Biochemist: One arginine stands out, on a target helix where both antibody chains reach it. The target is the DNA binding domain of an excisionase family protein from Meiothermus granaticius, and the binder is an Fv.

Target: MQTSMVNGGAASAERESKAKLAYSVEEFAQAVGLSRNHAYALVRGGIVKAVRAGSRWVIPIKAVECWLEDKDDCAGRNR

Starting binder: VH: QVQLQESGPGLVKPSETLSLTCTVSGGSISYYDWSWIRQPPGKGLEWIGYIDNSGYISYNPSLKSRVTISVDTAKNQFSLNLNSVTAADTAVYYCARVDESIYRRNMELIIDVVWGQGTPVTVSS VL: DIVMTQSPLSLPVTPGEPASMSCRSSQSFLDDDGDYMFDWYLQKPGQSPQLLIYLIEDRASGVSDRFSGSGSGTNFTLKISRVEAEDVGVYYCMQSTPNLETFGPGTKVDIK

Predicted complex (target, then binder):
């Protein structure tokens, strides 16, 4: 029977990575190398699609990928 | 040039509903965020609520149970209803348009806000 | 709920001299449960309010470069480098989040 200690840890890390669906504004800023204020302006201005979750913005990772890949219709609140 | 004009009764009896309309001229009501703000006599500004350009509506939690905000695009109007008023609701009521634009060249957010003149409302027997 | 404070509540000024006022939020990005930014509004006597500064430090269209905003966390400052008579009025800070806007109580600026 093969030990799964390393495989179990790797599977757990992969499960957690695959479960992440969205960024906070601060995570978005860090992920794309912007200041928090600049990232906030992009989200509030509708450059990337985002969802209001009470007092927080939630930025789907797919929306960030769409924006970074310069795909059509990636903007959120189109202004 | 866009202009905003609040209208409605200046005097409302306690327990009744205050109804105000903001009429937009010189521009479309679509594509902007719209807010109601009030100012009691001799006091500061209090945000009532807004509707954004996607139709999302949010209210001040202290008023949420009594307030309704709506838009009529056919009439180019933005409205406020406040139920069950008391003397504490006596104020000047303002509507405001928030224009948020982003310049793609430098990704700069530019914000412009246009306010109505305000309409005084007194709640009294 | 968000509590906003402003200091001083009354600020007598002399034309030609600098002025400074502050705003404090009970929430900050370090300790907060939300995303938010700060704006400043000026209400001149007998007028509707007007936007002065948005996103902490950006001047609205037509606003003199005598005005500057700064701050981080829960503490925000508005400065006037050289006061003019037309600067008289009440200055309100406002915190905005995706779902809530909250005004401070105002700093009243008057000529001495």

Structural biologist: That is Arg44. All structures and outcomes here are computed predictions, with no experimental check. Numbering runs sequentially along each chain, and residues not marked heavy or light are the target's. Each step is compared with the parent sequence, the best so far.

Biochemist: Take heavy Y31G+E100V+I102E. Heavy Tyr31 has no steady contact, heavy Glu100 pairs with Arg44 and Arg77, and heavy Ile102 rests against Ile47. Is this a predicted improvement?

Structural biologist: Yes, a large one, and it becomes the parent sequence. The pose shifts: heavy Gly31 and Val100 make backbone hydrogen bonds to Arg79 and Arg77, and heavy Asp33 takes over Arg44. Heavy Glu102 keeps Ile47 and hydrogen-bonds to Trp67. The credit is shared.

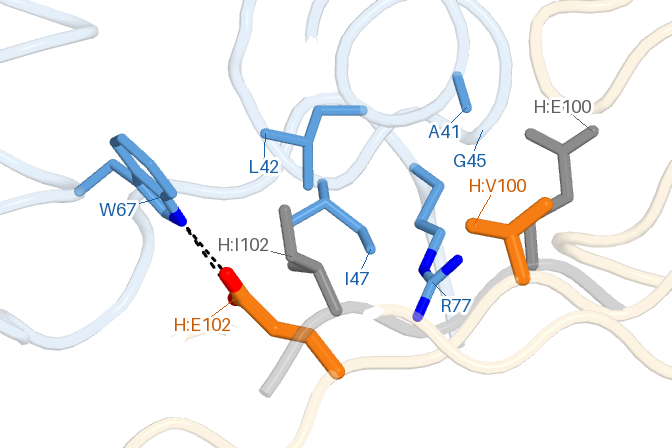
Heavy E100V+I102E near target Gly45, Ile47, Trp67 and Arg77, with old side chains gray, new ones orange and target residues blue. These views use one predicted model apiece and draw its polar contacts as dashes; the text goes by what most predictions agree on, which may be fewer bonds.

Biochemist: Heavy Leu109, in CDR-H3, touches His38 and Leu42. Weaker or stronger with heavy L109W?

Structural biologist: Much weaker, as modelled. The tryptophan also reaches Leu34, but light-chain hydrogen bonds to Arg36, Asn37 and Arg52 disappear. Its bulk may displace the light chain.

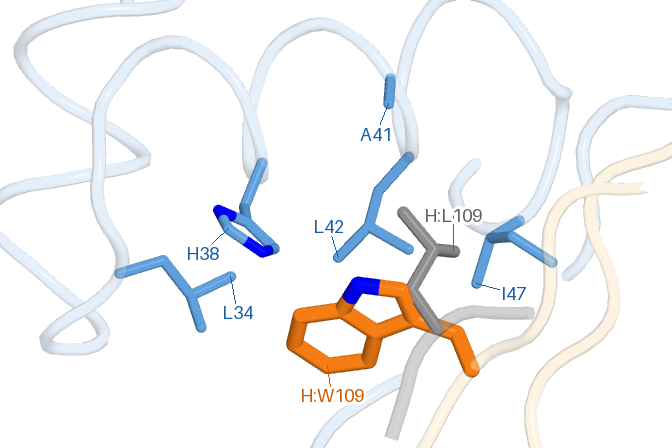
Heavy L109W beside target Leu34, His38 and Leu42.

Biochemist: Heavy Tyr32 lies against Arg79. Does heavy Y32E weaken binding?

Structural biologist: Yes, it is predicted to. The glutamate finds no steady partner, and heavy Gly31 and Asp99 lose Arg79 too. The ring probably helps position that arginine.

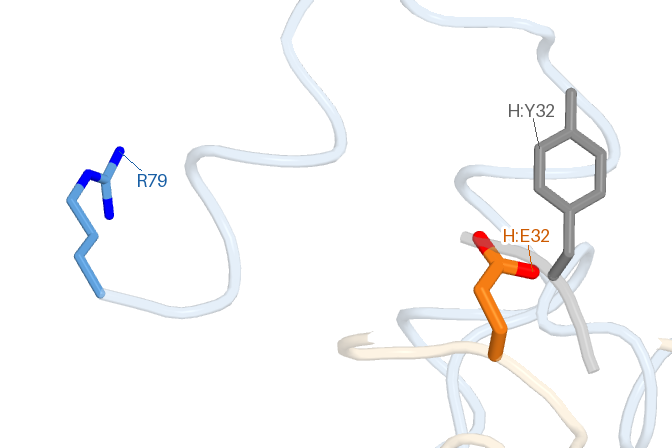
Heavy Y32E beside target Arg79.

Biochemist: Heavy Glu102 contacts Ile47 and Trp67. Would heavy E102K be a stronger or weaker candidate?

Structural biologist: Far weaker, by prediction. Lysine only grazes Ile47, and heavy Arg104 also loses Trp67. Unlike glutamate, lysine cannot accept a hydrogen bond from the indole, which may explain it.

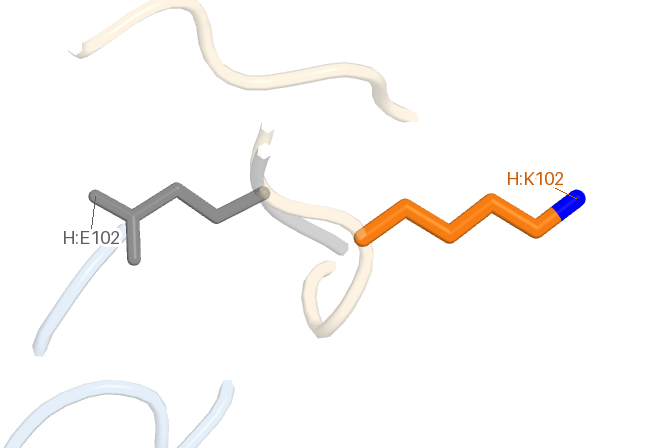
Heavy E102K, with no target residue close enough to draw.

Biochemist: Heavy Met107 also leans on Trp67. Should I expect heavy M107I to leave binding intact?

Structural biologist: Expect a change, much for the worse. Isoleucine makes no steady contact, and heavy Arg104 again loses Trp67. A shorter, branched side chain apparently lacks the reach.

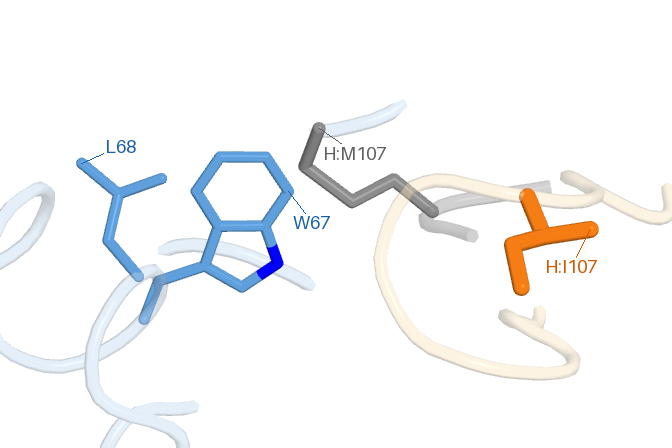
Heavy M107I near target Trp67 and Leu68.

Biochemist: Heavy Asn53, in CDR-H2, touches Arg77 and hydrogen-bonds to the Arg44 backbone. Is heavy N53H an improvement?

Structural biologist: Yes, a predicted gain, and we carry it forward. Histidine hydrogen-bonds to the backbones of Val43, Arg44, Gly46 and Gly76, and nestles against Gly45, Gly46, Trp57 and Arg77. A flat, polar ring seems to suit the exposed backbone at this helix end.

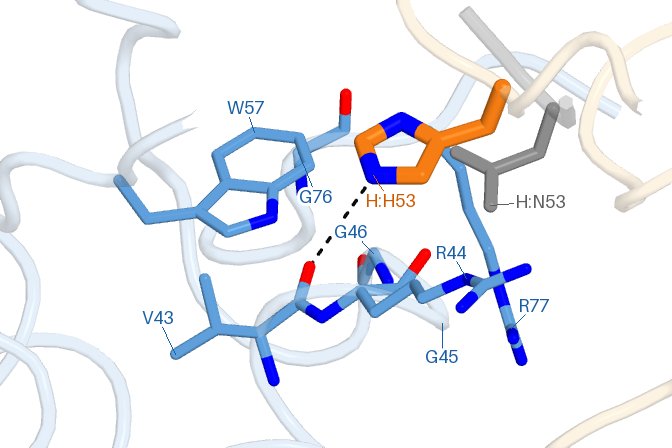
Heavy N53H among target Val43, Arg44, Gly46, Trp57 and Gly76.

Biochemist: Light Thr97 just brushes Tyr40 and Arg44. Weaker or stronger with light T97D?

Structural biologist: Neither, in the prediction, so the parent sequence stays. Aspartate remains equally peripheral and forms no salt bridge.

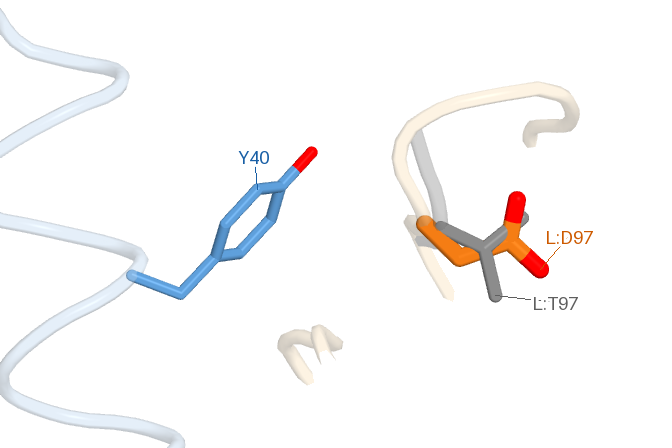
Light T97D near target Tyr40.

Biochemist: Heavy Asp99 pairs with Arg79, light Asp32 has no steady partner, and light Tyr36 touches Asn37. Does heavy D99S with light D32S+Y36I weaken binding?

Structural biologist: Yes, predicted binding falls sharply. Light Ile36 gains a backbone hydrogen bond to Asn37 and light Ser32 stays free, but heavy Ser99 scarcely reaches Arg79. The lost salt bridge is a suspect, though not isolated.

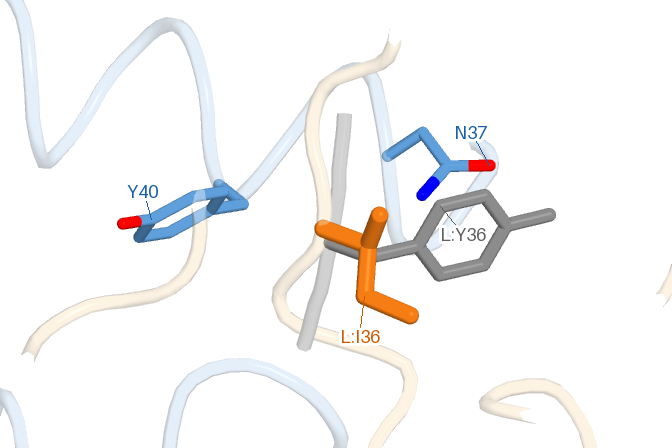
Light Y36I near target Asn37 and Tyr40.

Biochemist: Heavy His53 has its backbone network, heavy Val100 contacts Gly45 and Arg77, and light Tyr36 meets Asn37. Is heavy H53E+V100I with light Y36R a stronger or weaker candidate?

Structural biologist: Much weaker, the model suggests. Heavy Glu53 keeps only Arg77, heavy Ile100 touches Arg44 and Gly45, and light Arg36 makes glancing contacts. A carboxylate cannot donate hydrogen bonds to backbone carbonyls, which may account for part of the loss.

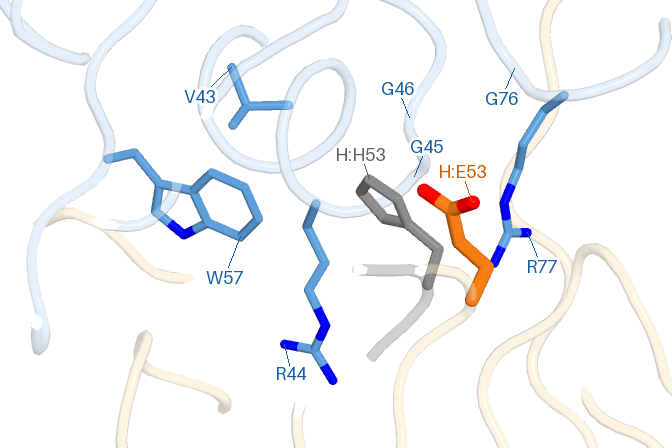
Heavy H53E near target Val43, Arg44, Gly46 and Arg77.

Biochemist: Heavy Tyr32 covers Arg79, heavy Tyr50 touches Arg44 and hydrogen-bonds to Arg52, and heavy Ser101 skims Ile47 and Arg77. Should heavy Y32E+Y50F+S101Y leave binding intact?

Structural biologist: Predicted binding changes for the worse. Heavy Glu32 now pairs with Arg77, heavy Phe50 loses the hydrogen bond, and heavy Tyr101 stays marginal. Heavy Y32E is unfavorable alone, so the others need not be responsible.

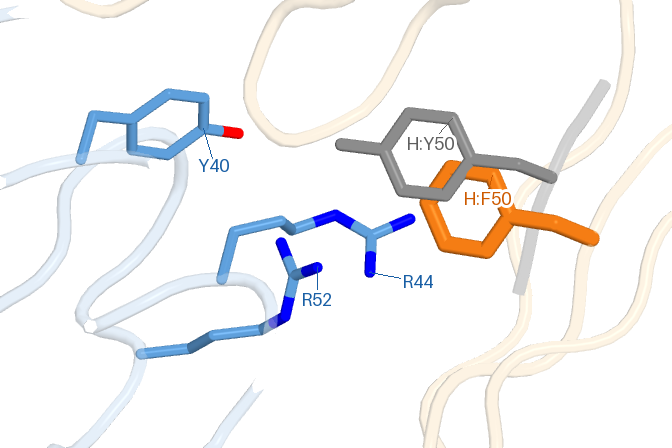
Heavy Y50F near target Arg44 and Arg52.

Biochemist: Heavy Tyr50 meets Arg44 and Arg52, heavy Leu109 meets His38 and Leu42, and light Asn99 hydrogen-bonds to Ser55. Is heavy Y50G+L109Y with light N99L an improvement?

Structural biologist: No, it is predicted to be on par and isn't kept. Heavy Gly50 loses both contacts, heavy Tyr109 lies along Asn37, His38 and Ala41, and light Leu99 meets Gly54 and Ser55. Gains may offset losses.

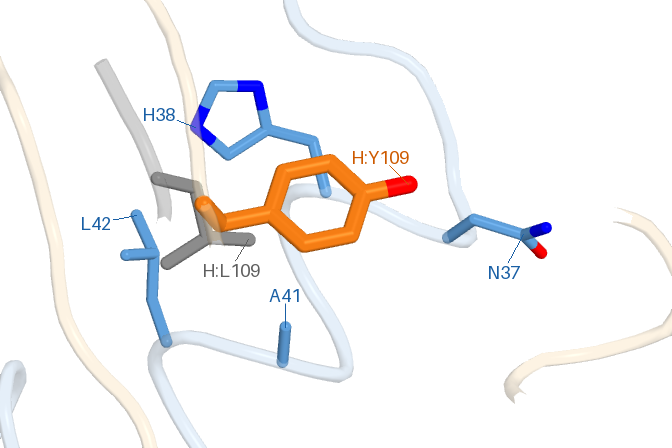
Heavy L109Y beside target Asn37, His38 and Ala41.

Biochemist: Heavy Asp52 forms a salt bridge with Arg52 and touches Trp57. Weaker or stronger with heavy D52L?

Structural biologist: Weaker, as computed. Leucine touches Arg44 and Trp57, but the salt bridge goes, as does the heavy Tyr50 hydrogen bond. This strand arginine appears to need its countercharge.

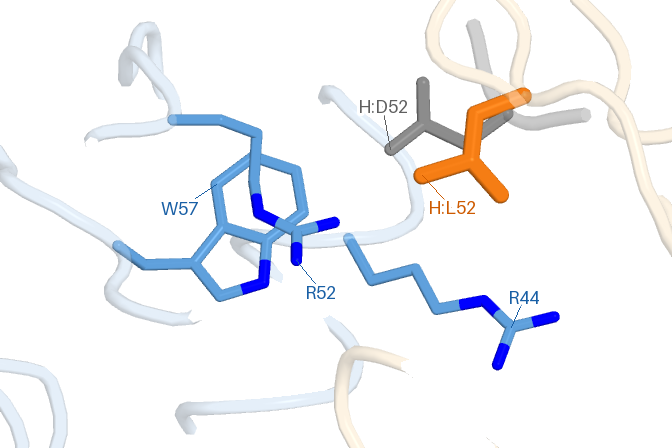
Heavy D52L among target Arg44, Arg52 and Trp57.

Biochemist: Heavy Asp99 holds Arg79, light Met37 contacts Tyr40, Ala41 and Arg44, and light Asn99 bonds to Ser55. Does heavy D99S with light M37W+N99D weaken binding?

Structural biologist: Yes, in the model. Light Trp37 keeps the same partners and light Asp99 touches Ser55 without the hydrogen bond. Heavy Ser99 and Gly31 lose Arg79, which again casts suspicion on heavy D99S without proving it.

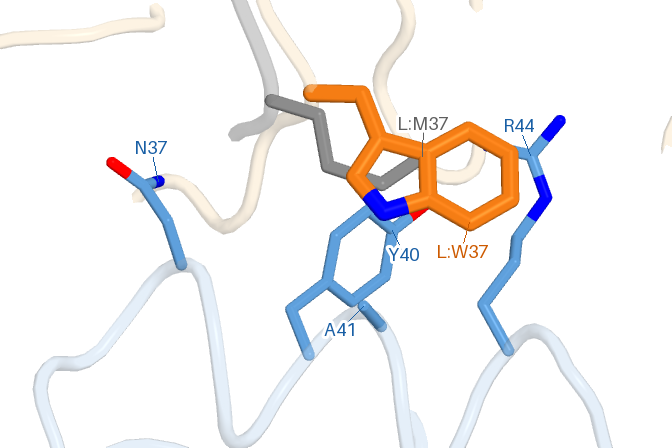
Light M37W beside target Tyr40, Ala41 and Arg44.

Biochemist: Would light N99R, replacing that asparagine bonded to Ser55, be a stronger or weaker candidate?

Structural biologist: Neither; it is modelled as equivalent and isn't adopted. Arginine simply rests against Ser55, so the hydrogen bond looks dispensable.

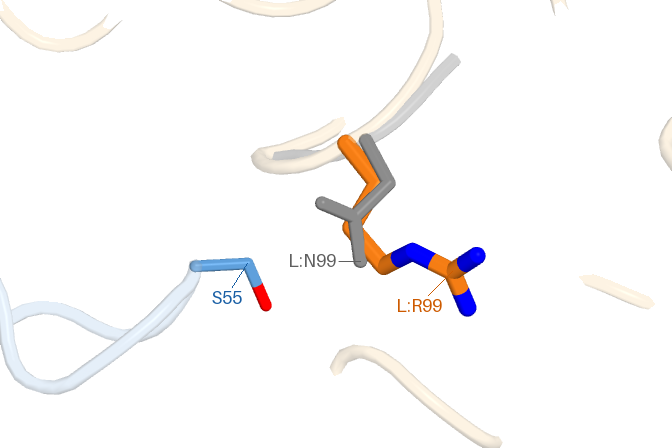
Light N99R beside target Ser55.

Biochemist: Heavy Tyr56 covers Arg52, Gly54 and Ser55, heavy Glu102 holds Ile47 and Trp67, and heavy Arg104 bonds to Asp70 and the Trp67 backbone. Should heavy Y56T+E102K+R104G leave binding intact?

Structural biologist: No, the prediction is far worse. Heavy Thr56 keeps only Arg52, and heavy Gly104 has no steady contact. Heavy Lys102 picks up Asp70, but both Trp67 hydrogen bonds vanish. Heavy E102K alone could explain a drop this large.

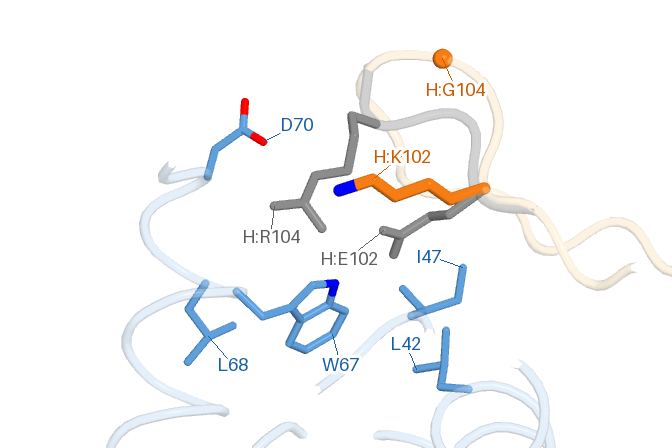
Heavy E102K+R104G near target Ile47, Trp67 and Asp70.

Biochemist: Is heavy L109A, trimming the leucine against His38 and Leu42, an improvement?

Structural biologist: No, predicted binding is about level, so it isn't kept. Alanine retains Leu42, while heavy Glu108 and light Leu55 and Asp58 pick up His38. The leucine's size seems unnecessary.

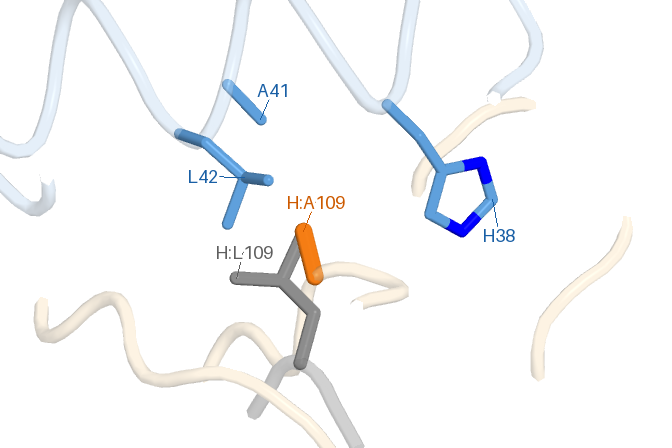
Heavy L109A near target His38, Ala41 and Leu42.

Biochemist: Which design is best overall?

Structural biologist: The one with heavy Y31G+N53H+E100V+I102E. It is predicted to bind far better than the start, with a confidently modelled interface.

Final binder: VH: QVQLQESGPGLVKPSETLSLTCTVSGGSISGYDWSWIRQPPGKGLEWIGYIDHSGYISYNPSLKSRVTISVDTAKNQFSLNLNSVTAADTAVYYCARVDVSEYRRNMELIIDVVWGQGTPVTVSS VL: DIVMTQSPLSLPVTPGEPASMSCRSSQSFLDDDGDYMFDWYLQKPGQSPQLLIYLIEDRASGVSDRFSGSGSGTNFTLKISRVEAEDVGVYYCMQSTPNLETFGPGTKVDIK

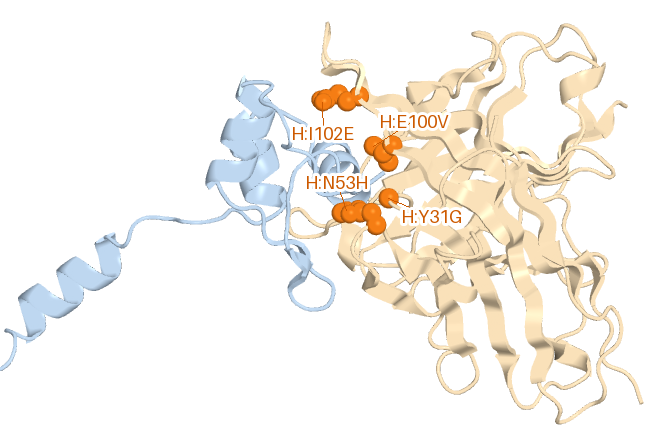
The final complex, target pale blue and binder pale orange, with side chains changed from the start as orange spheres.

Biochemist: What does this target want from a binder?

Structural biologist: The predictions favor acids and aromatic rings against its arginines: heavy Asp52 for Arg52, heavy Tyr32 and probably heavy Asp99 for Arg79. Heavy Asp33 and light Glu101 pair with Arg44, though neither is varied. The exposed backbone after that helix suits a polar ring, heavy His53. Trp67 favors an acceptor at heavy 102 and a long, flexible methionine at heavy 107, with heavy Arg104 bridging to Asp70. Heavy Gly31 and Val100 are supported only in combination.

Light 97 and 99 look tolerant, as does heavy 109 short of tryptophan. The predictions argue against that tryptophan, lysine at heavy 102, isoleucine at heavy 107, leucine at heavy 52 and glutamate at heavy 32. Even on this arginine-rich surface, an added acid is not automatically a gain.